Side-chain replacements in a minibinder against a histidine-containing phosphotransfer protein

The starting design was a 65-residue minibinder that laid two helices against a helical surface of its target, a histidine-containing phosphotransfer protein from the mimosoid clade. All structures and binding effects described here were computed rather than measured.

Target sequence: MTLQILKGLHQDYLNSLLDEGILNEQFNRIHSERRNEEPADSVVKLIESYFKDVEAILSDLSSHDDNKSKIDLTKLSALAREIQDKSKSIGAEHVKNACPPLIEACEENHKRKFDRSLMWVTTEFSSTKTKLEAYVRMERRIMRYTEPRVESSSSSS

Starting binder sequence: MSLREVRADVADLEFIEKGVMEALMFKYLKAKGEGDEREARRVRNEMKGAIAFFKAMRDEVRAML

Here is the predicted structure of the unmutated complex.
């Protein structure tokens, strides 16, 4: 009863994220491919790893001073491309689409475009993270309700 | 259950509820804008049900003190 209601809310919430375009069908594909392969929290772990990775990259990009060497510009571009690649892999469409201007700004060594584009990627990531965090917390609660105590499970056979 | 654990669990439910309600509000406003009154009524009822559900969940968690 409680589990049935929560599952319905969870599915409706996912559908709303897909309808808004924040997530794309790649996200559904990952969930479907992992539903029976790994520990029940495999998809949750993937999402949390994505958050950690992108947060670390954004921190590096935002802490970077106006060090304009060729190596530094190559590093900044590679970091921005990594955000794009990771967002594509998980199906975070809005974050992925915010990355090209940032990559261009790095390659052009364009300070004002870099600041504006980094703010845009950060804003899209923050929004996506908040929405995916609600999804993850619902998933964890669903798992809590579907995992009976071992002693209770053993007696049902 | 400690008071700290109860407060954390209630905060978790509030975080989830906020996300669910924002998504439902978006859906409701979209249905209203399209003139789909049947869908708008369905979503409004879902919102009412969600509010009651999360309240019951928080009350249940608080009763564990």
């Amino acid at each position: 009863m409680t589990l049935q209601i929560l599952k319905g809310l969870h599915q409706d919430y996912l559908n709303s994220l897909l309808d808004e375009g924040i997530l794309n069908e790649q996200f559904n594909r990952i969930h479907s491919e992992r539903r029976n392969e790994e520990p029940a929290d495999s998809v949750v772990k993937l999402i949390e790893s994505y958050f950690k990775d992108v947060e670390a990259i954004l921190s590096d990009l935002s802490s970077h001073d106006d060090n304009k060497s060729k190596i530094d510009l190559t590093k900044l571009s590679a970091l921005a491309r990594e955000i794009q690649d990771k967002s594509k892999s998980i199906g975070a469409e809005h974050v992925k689409n915010a990355c090209p201007p940032l990559i261009e700004a790095c390659e052009e060594n364009h300070k004002r475009k870099f600041d504006r584009s980094l703010m845009w990627v950060t804003t899209e990531f923050s929004s996506t993270k908040t929405k995916l965090e609600a999804y993850v917390r619902m998933e964890r609660r669903i798992m809590r309700y579907t995992e009976p105590r071992v002693e209770s499970s053993s007696s049902s056979s | 259950m400690s008071l700290r654990e109860v407060r954390a669990d209630v905060a978790d439910l509030e975080f989830i509820e906020k996300g669910v309600m924002e998504a439902l509000m978006f859906k409701y406003l979209k249905a209203k804008g399209e003139g789909d009154e049947r869908e708008a009524r369905r979503v409004r009822n879902e919102m009412k049900g969600a509010i009651a559900f999360f309240k019951a969940m928080r009350d249940e968690v608080r009763a564990m003190l």

On the binder's first helix, Asp9 and Asp12 faced a cluster of target arginines, Arg137, Arg141 and Arg144, while nonpolar side chains from Leu13 to Phe26 continued along the surface. From the second helix, Phe53, Phe54 and Met57 reached the target's N-terminal helix and its Tyr145. Each trial was made on, and compared with, the best design so far, called the parent sequence.

1. The replacement D9A removed a binder aspartate that formed salt bridges with target Arg141 and Arg144 and a backbone hydrogen bond to Arg141. Once it was made, the predicted interaction was severely undermined. The variant could not be placed reliably on the target, which suggested that the arginines needed a polar partner here.

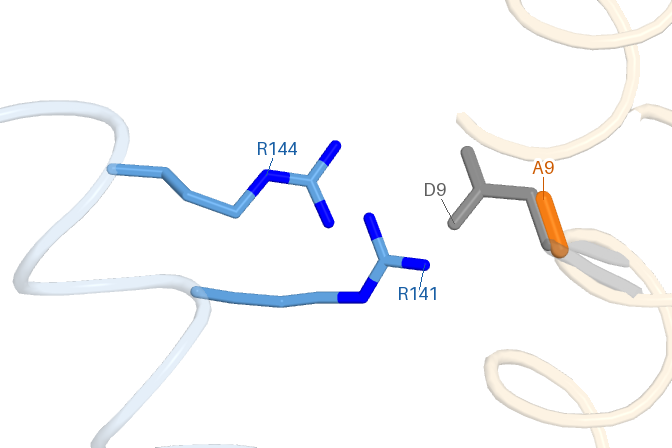
D9A overlaid on the parent pose, with the old side chain gray, the new one orange, and target Arg141 and Arg144 blue. Here and below, any dashes link polar atoms that lie close in one sampled model; the text counts only contacts that most of the models share.

2. V20T altered a binder valine resting on target Met138, and E46D shortened a glutamate near the like charge of target Asp12. The variant was expected to bind far more weakly than the parent sequence. No dependable pose emerged. A hydroxyl in a nonpolar contact may have been costly, but the two effects were not separated.

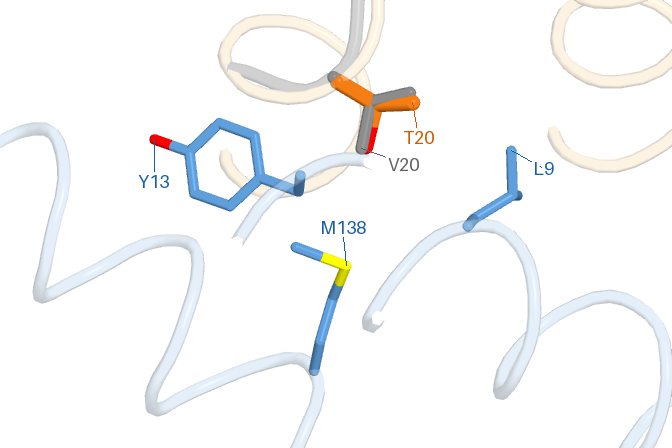
V20T overlaid on the parent pose, with target Leu9, Tyr13 and Met138.

3. D9P changed the binder's partner for target Arg141 and Arg144, while K27R changed a lysine with no lasting contact. Engineered into the parent sequence, the pair greatly loosened modelled binding. The binder's placement became uncertain. Proline lacks the charge and tends to disturb helices, making it the likelier cause.

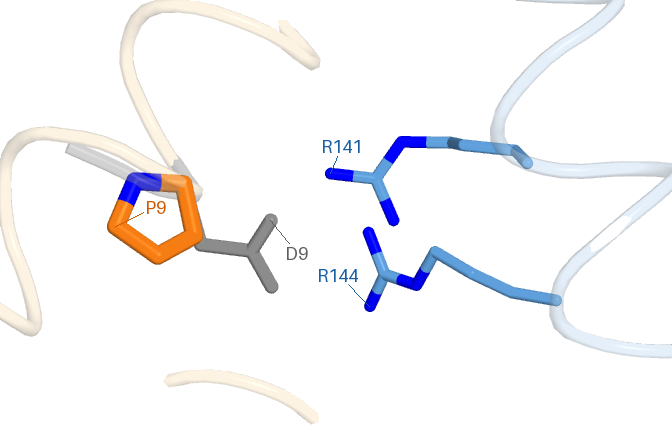
D9P overlaid on the parent pose, with target Arg141 and Arg144.

4. L13Y enlarged a binder leucine lying against target Arg141, and K27H replaced the unengaged lysine. Introduced together, they produced a loss in predicted binding. Tyr13 stayed against Arg141, and His27 reached target Ser16 and Asp19. However, binder Asp9 lost its backbone hydrogen bond and Met57 left target Tyr145, perhaps because the binder had shifted.

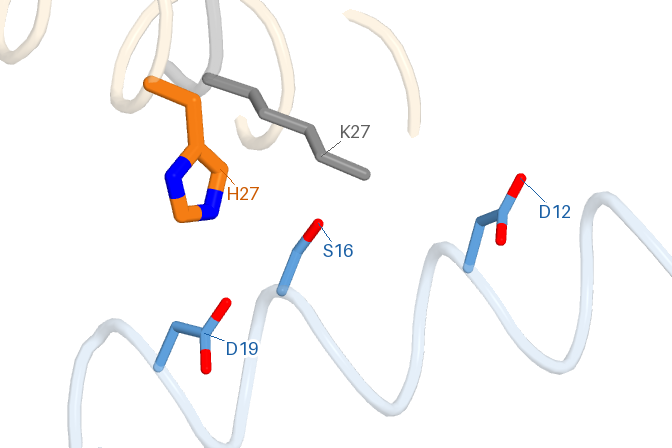
K27H with target Asp12, Ser16 and Asp19.

5. F15V removed a binder ring covering target Glu133, Ala134 and Arg137, and I16Q replaced an isoleucine against target Arg137 and Met138. For this variant, computed affinity declined steeply. No credible arrangement was found. Shrinking one side chain and making its neighbor polar probably broke up a continuous hydrophobic patch.

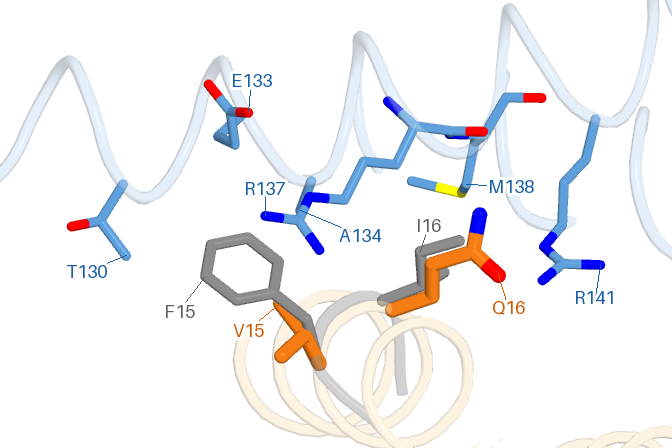
F15V and I16Q overlaid on the parent pose, with target Glu133, Ala134, Arg137 and Met138.

6. L13A, on its own, trimmed the binder leucine that touched target Arg141. Once it was made, the modelled interaction was badly undermined, and the contacts could not be assigned with confidence. Arginine has a hydrocarbon stem beneath its charged tip, and alanine was presumably too short to cover it.

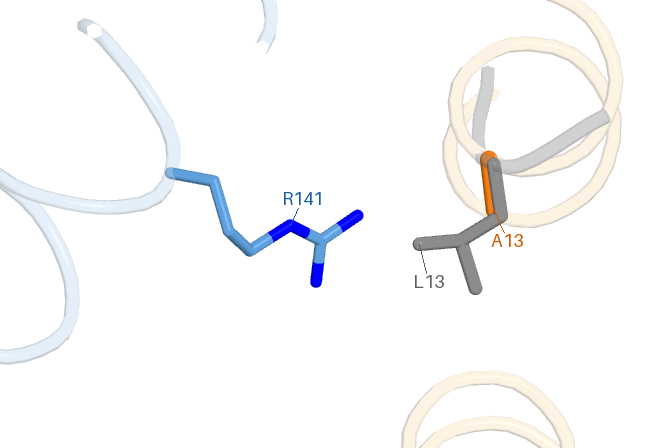
L13A with target Arg141.

7. D9Q neutralized the binder aspartate facing target Arg141 and Arg144, and F53S removed a ring nestled among target Thr2, Ile5, Leu6 and Leu9. The variant was expected to bind on par with the parent sequence, which was retained. Gln9 kept the backbone hydrogen bond without the salt bridges, and Ser53 only grazed Ile5 and Leu9. Binder Met57 left target Tyr145, but binder Val20 met target Tyr13 and binder Glu60 hydrogen-bonded to target Thr2. These new contacts may have offset the losses.

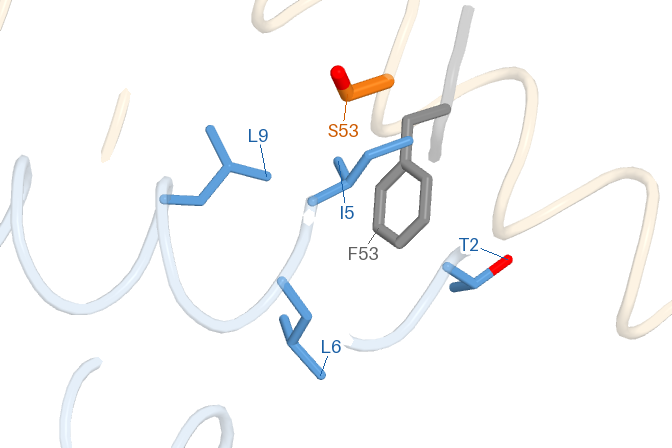
F53S with target Thr2, Ile5, Leu6 and Leu9.

8. F26H exchanged the binder phenylalanine lying against target Glu20 for histidine. Engineered into the parent sequence, it tightened predicted binding and was carried forward. His26 rested on the same glutamate. A smaller, polar ring able to donate hydrogen bonds plausibly suited an acidic neighbor better than a phenyl ring did.

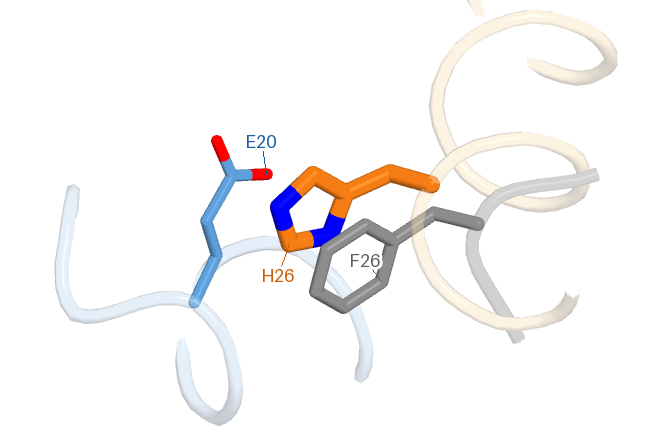
F26H with target Glu20.

9. M21L changed a binder methionine with no persistent target contact, and M57Q changed one that leaned on target Tyr145. Together they produced a gain in computed binding, and both joined the parent sequence. Leu21 remained out of contact, while Gln57 only brushed target Thr2 and Tyr145. The contacts did not explain the gain.

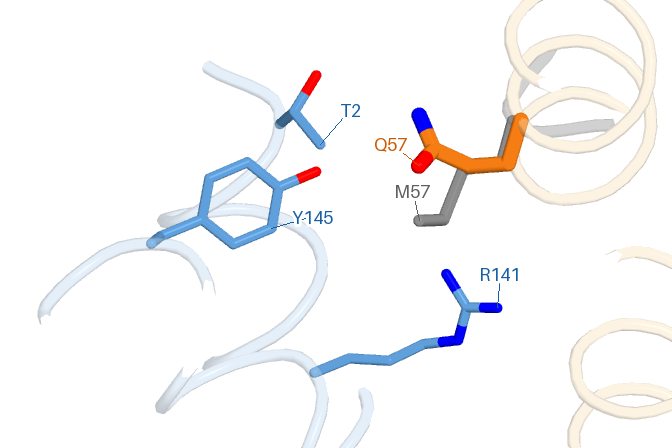
M57Q with target Thr2, Arg141 and Tyr145.

10. L13E put an acid in place of the binder leucine on target Arg141, and V20I enlarged the valine on target Met138. Predicted affinity declined sharply, and the variant had no well-defined pose. Any attraction between glutamate and arginine may have failed to repay the lost packing, or isoleucine may have crowded its site.

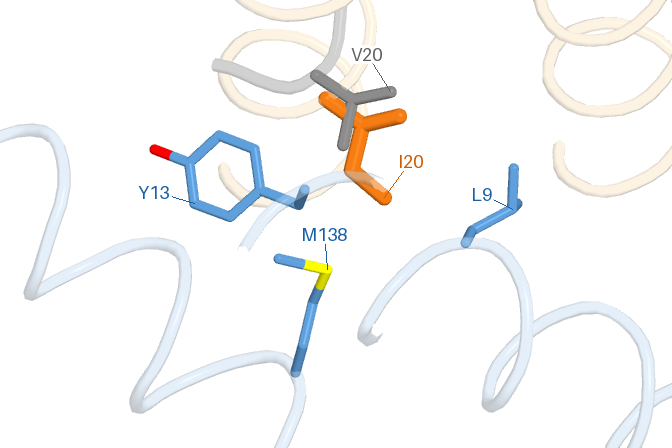
V20I with target Leu9, Tyr13 and Met138.

11. D12Y replaced the binder aspartate that lay against target Arg137 and formed salt bridges with both Arg137 and Arg141. Once it was made, the computed interaction was greatly weakened. No trustworthy placement remained. Loss of the charge between the arginines, compounded by tyrosine's bulk, was the likely reason.

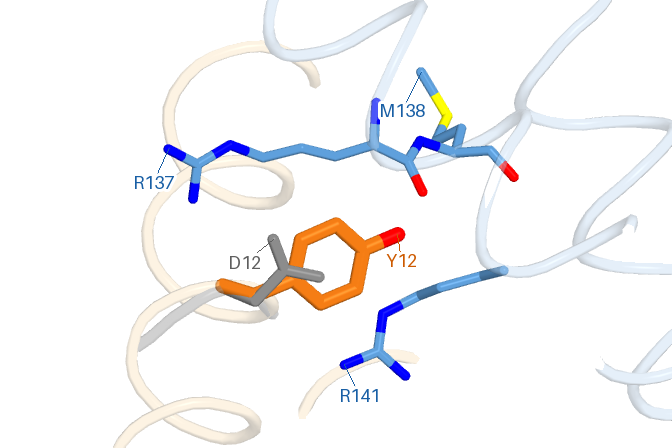
D12Y overlaid on the parent pose, with target Arg137, Met138 and Arg141.

12. D12S changed the same bridging aspartate, and L13W enlarged the binder leucine beside target Arg141. The variant was expected to bind more weakly than the parent sequence. Ser12 hydrogen-bonded to target Arg137 and Arg141, Trp13 touched target Leu6 and Arg141, and binder Val20 gained contact with target Tyr13. Neutral hydrogen bonds and extra packing apparently fell short of the salt bridges, although tryptophan could have carried its own cost.

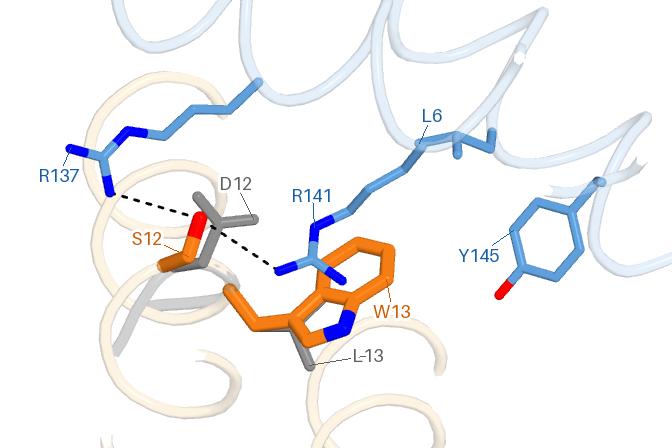
D12S and L13W with target Leu6, Arg137, Arg141 and Tyr145.

13. F15Y added a hydroxyl to the binder ring over target Glu133, Ala134 and Arg137, and G19W replaced a glycine that scarcely reached target Tyr13. The pair left modelled binding about the same and was not adopted. Tyr15 kept the ring's contacts and hydrogen-bonded to the backbone of target Thr130, while Trp19 spread across target Tyr13, Thr130, Lys131 and Ala134. Binder His26 lost a hydrogen bond it had been making to target Glu20. There seemed to be room for bulk here, without net benefit.

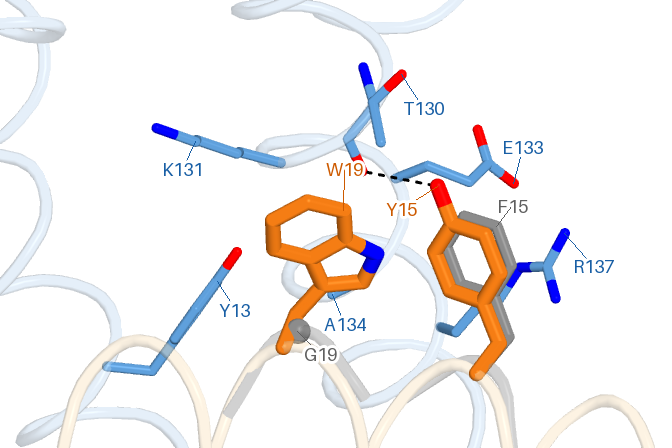
F15Y and G19W with target Tyr13, Thr130, Lys131, Glu133, Ala134 and Arg137.

14. D12N neutralized the binder's partner for target Arg137 and Arg141, and F15L removed the ring on target Glu133, Ala134 and Arg137. Introduced into the parent sequence, they produced a large loss in predicted binding. The pose was unresolved. Asparagine kept roughly the shape and leucine the hydrophobicity, so charge, the flat ring or both probably mattered.

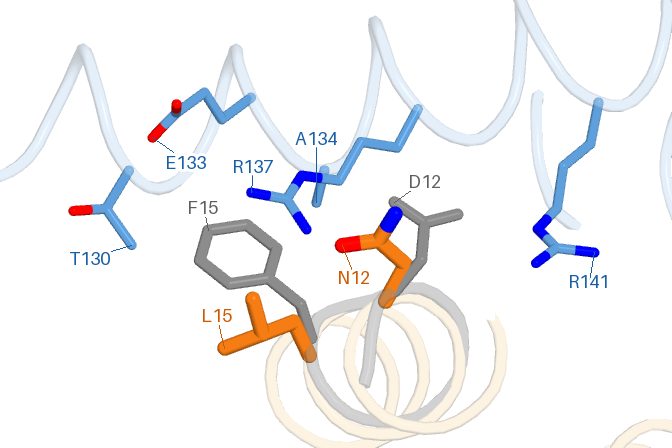
D12N and F15L overlaid on the parent pose, with target Glu133, Ala134, Arg137 and Arg141.

15. L13F replaced the binder leucine on target Arg141, and Q57D replaced a glutamine in light contact with target Thr2 and Tyr145. Computed affinity fell far below that of the parent sequence, with no reliable contacts to inspect. A rigid ring may have fitted poorly at position 13, as the earlier aromatic variants hinted, but the new aspartate could also have been responsible.

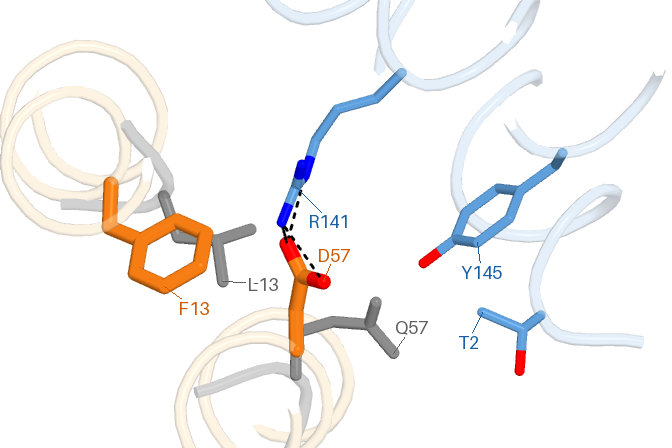
L13F and Q57D with target Thr2, Arg141 and Tyr145.

16. D12H put histidine where the binder aspartate bridged target Arg137 and Arg141. Once it was made, the predicted interaction was severely undermined. The binder could not be positioned convincingly. As with tyrosine, a larger side chain without negative charge appeared to be a poor match for the arginines.

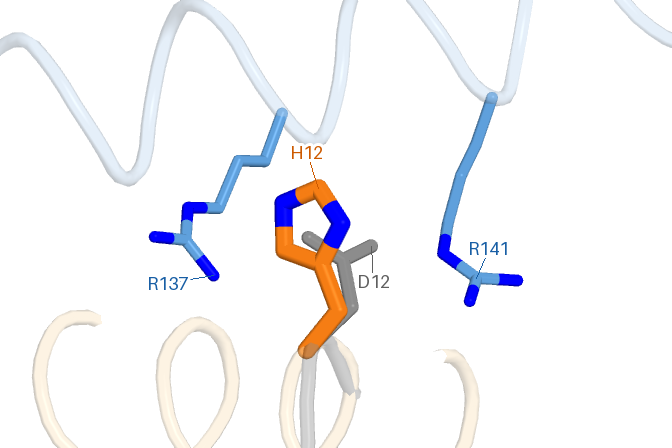
D12H overlaid on the parent pose, with target Arg137 and Arg141.

17. G19A added a methyl group to the binder glycine that skimmed target Tyr13, and L24K replaced a leucine with no stable contact. The variant was expected to bind more strongly and became the parent sequence. Ala19 settled against Tyr13 and Lys24 lightly touched target Leu9 and Asp12, although binder His26 lost its hydrogen bond to target Glu20. Alanine may have filled a gap and steadied the helix, and lysine may have complemented the nearby acid, but neither was tested alone.

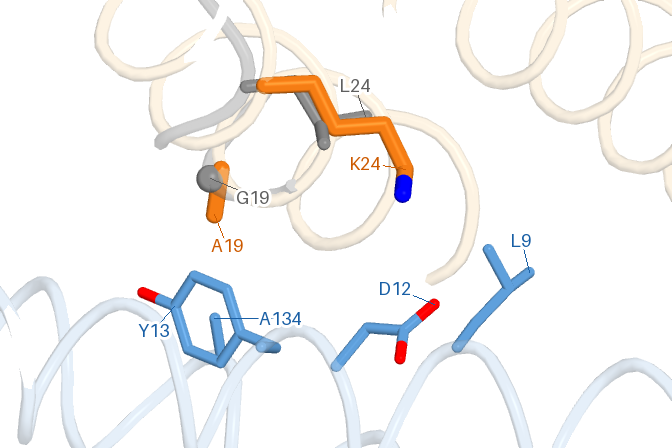
G19A and L24K with target Leu9, Asp12, Tyr13 and Ala134.

18. F15H changed the binder ring over target Glu133, Ala134 and Arg137, and F54V removed the ring against target Leu9. Engineered into the parent sequence, they greatly loosened modelled binding. No clear pose was obtained. Reduced hydrophobic packing on either helix, or on both, was a plausible cause.

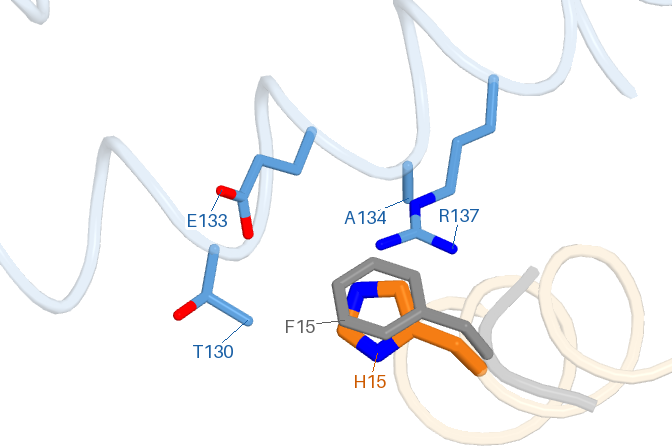
F15H overlaid on the parent pose, with target Thr130, Glu133, Ala134 and Arg137.

19. R42A shortened an arginine on the binder's second helix that had no regular contact with the target. It produced essentially no net change in predicted binding and was not kept. Ala42 was equally unengaged, consistent with a position outside the interface.

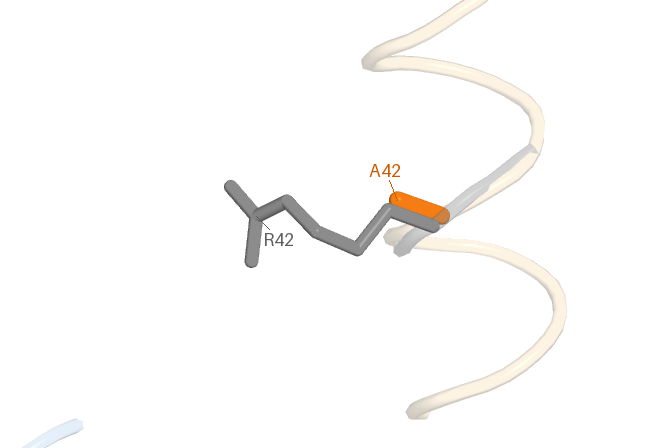
R42A, with no target residue close enough to be drawn.

The best design overall came from trial 17 and carried G19A, M21L, L24K, F26H and M57Q. It was predicted to bind far better than the starting design, and its interface was modelled with confidence.

Final binder sequence: MSLREVRADVADLEFIEKAVLEAKMHKYLKAKGEGDEREARRVRNEMKGAIAFFKAQRDEVRAML

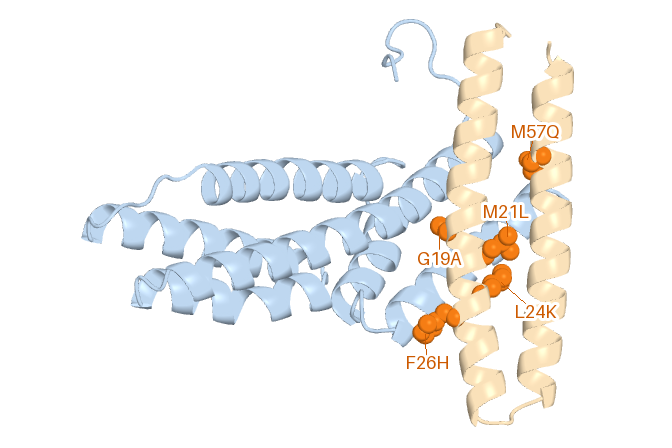
The whole final complex, with the target pale blue, the binder pale orange, and side chains that differ from the start as orange spheres.

The predictions favored a binder that met target Arg137, Arg141 and Arg144 with both negative charge and nonpolar packing. Single replacements gave the clearest support to binder Asp9, Asp12 and Leu13. Every variant that changed Asp12 or Leu13 fared worse, whereas position 9 accepted glutamine in one paired trial. Paired replacements also pointed, less directly, to phenylalanine or tyrosine at binder position 15, and to Ile16 and Val20 against target Met138.

Around that core, the predictions favored binder His26 beside target Glu20 and, as pairs, Ala19 with Lys24 and Leu21 with Gln57. Binder Phe53 and Phe54 covered target Leu9, although Phe53 was dispensable in one combination. The binder changes to avoid, on this computed evidence, were alanine or proline at position 9, loss of the acid at 12, small, charged or aromatic side chains at 13, and smaller or more polar ones in the patch formed by 15, 16 and 20, apart from the tolerated tyrosine at 15.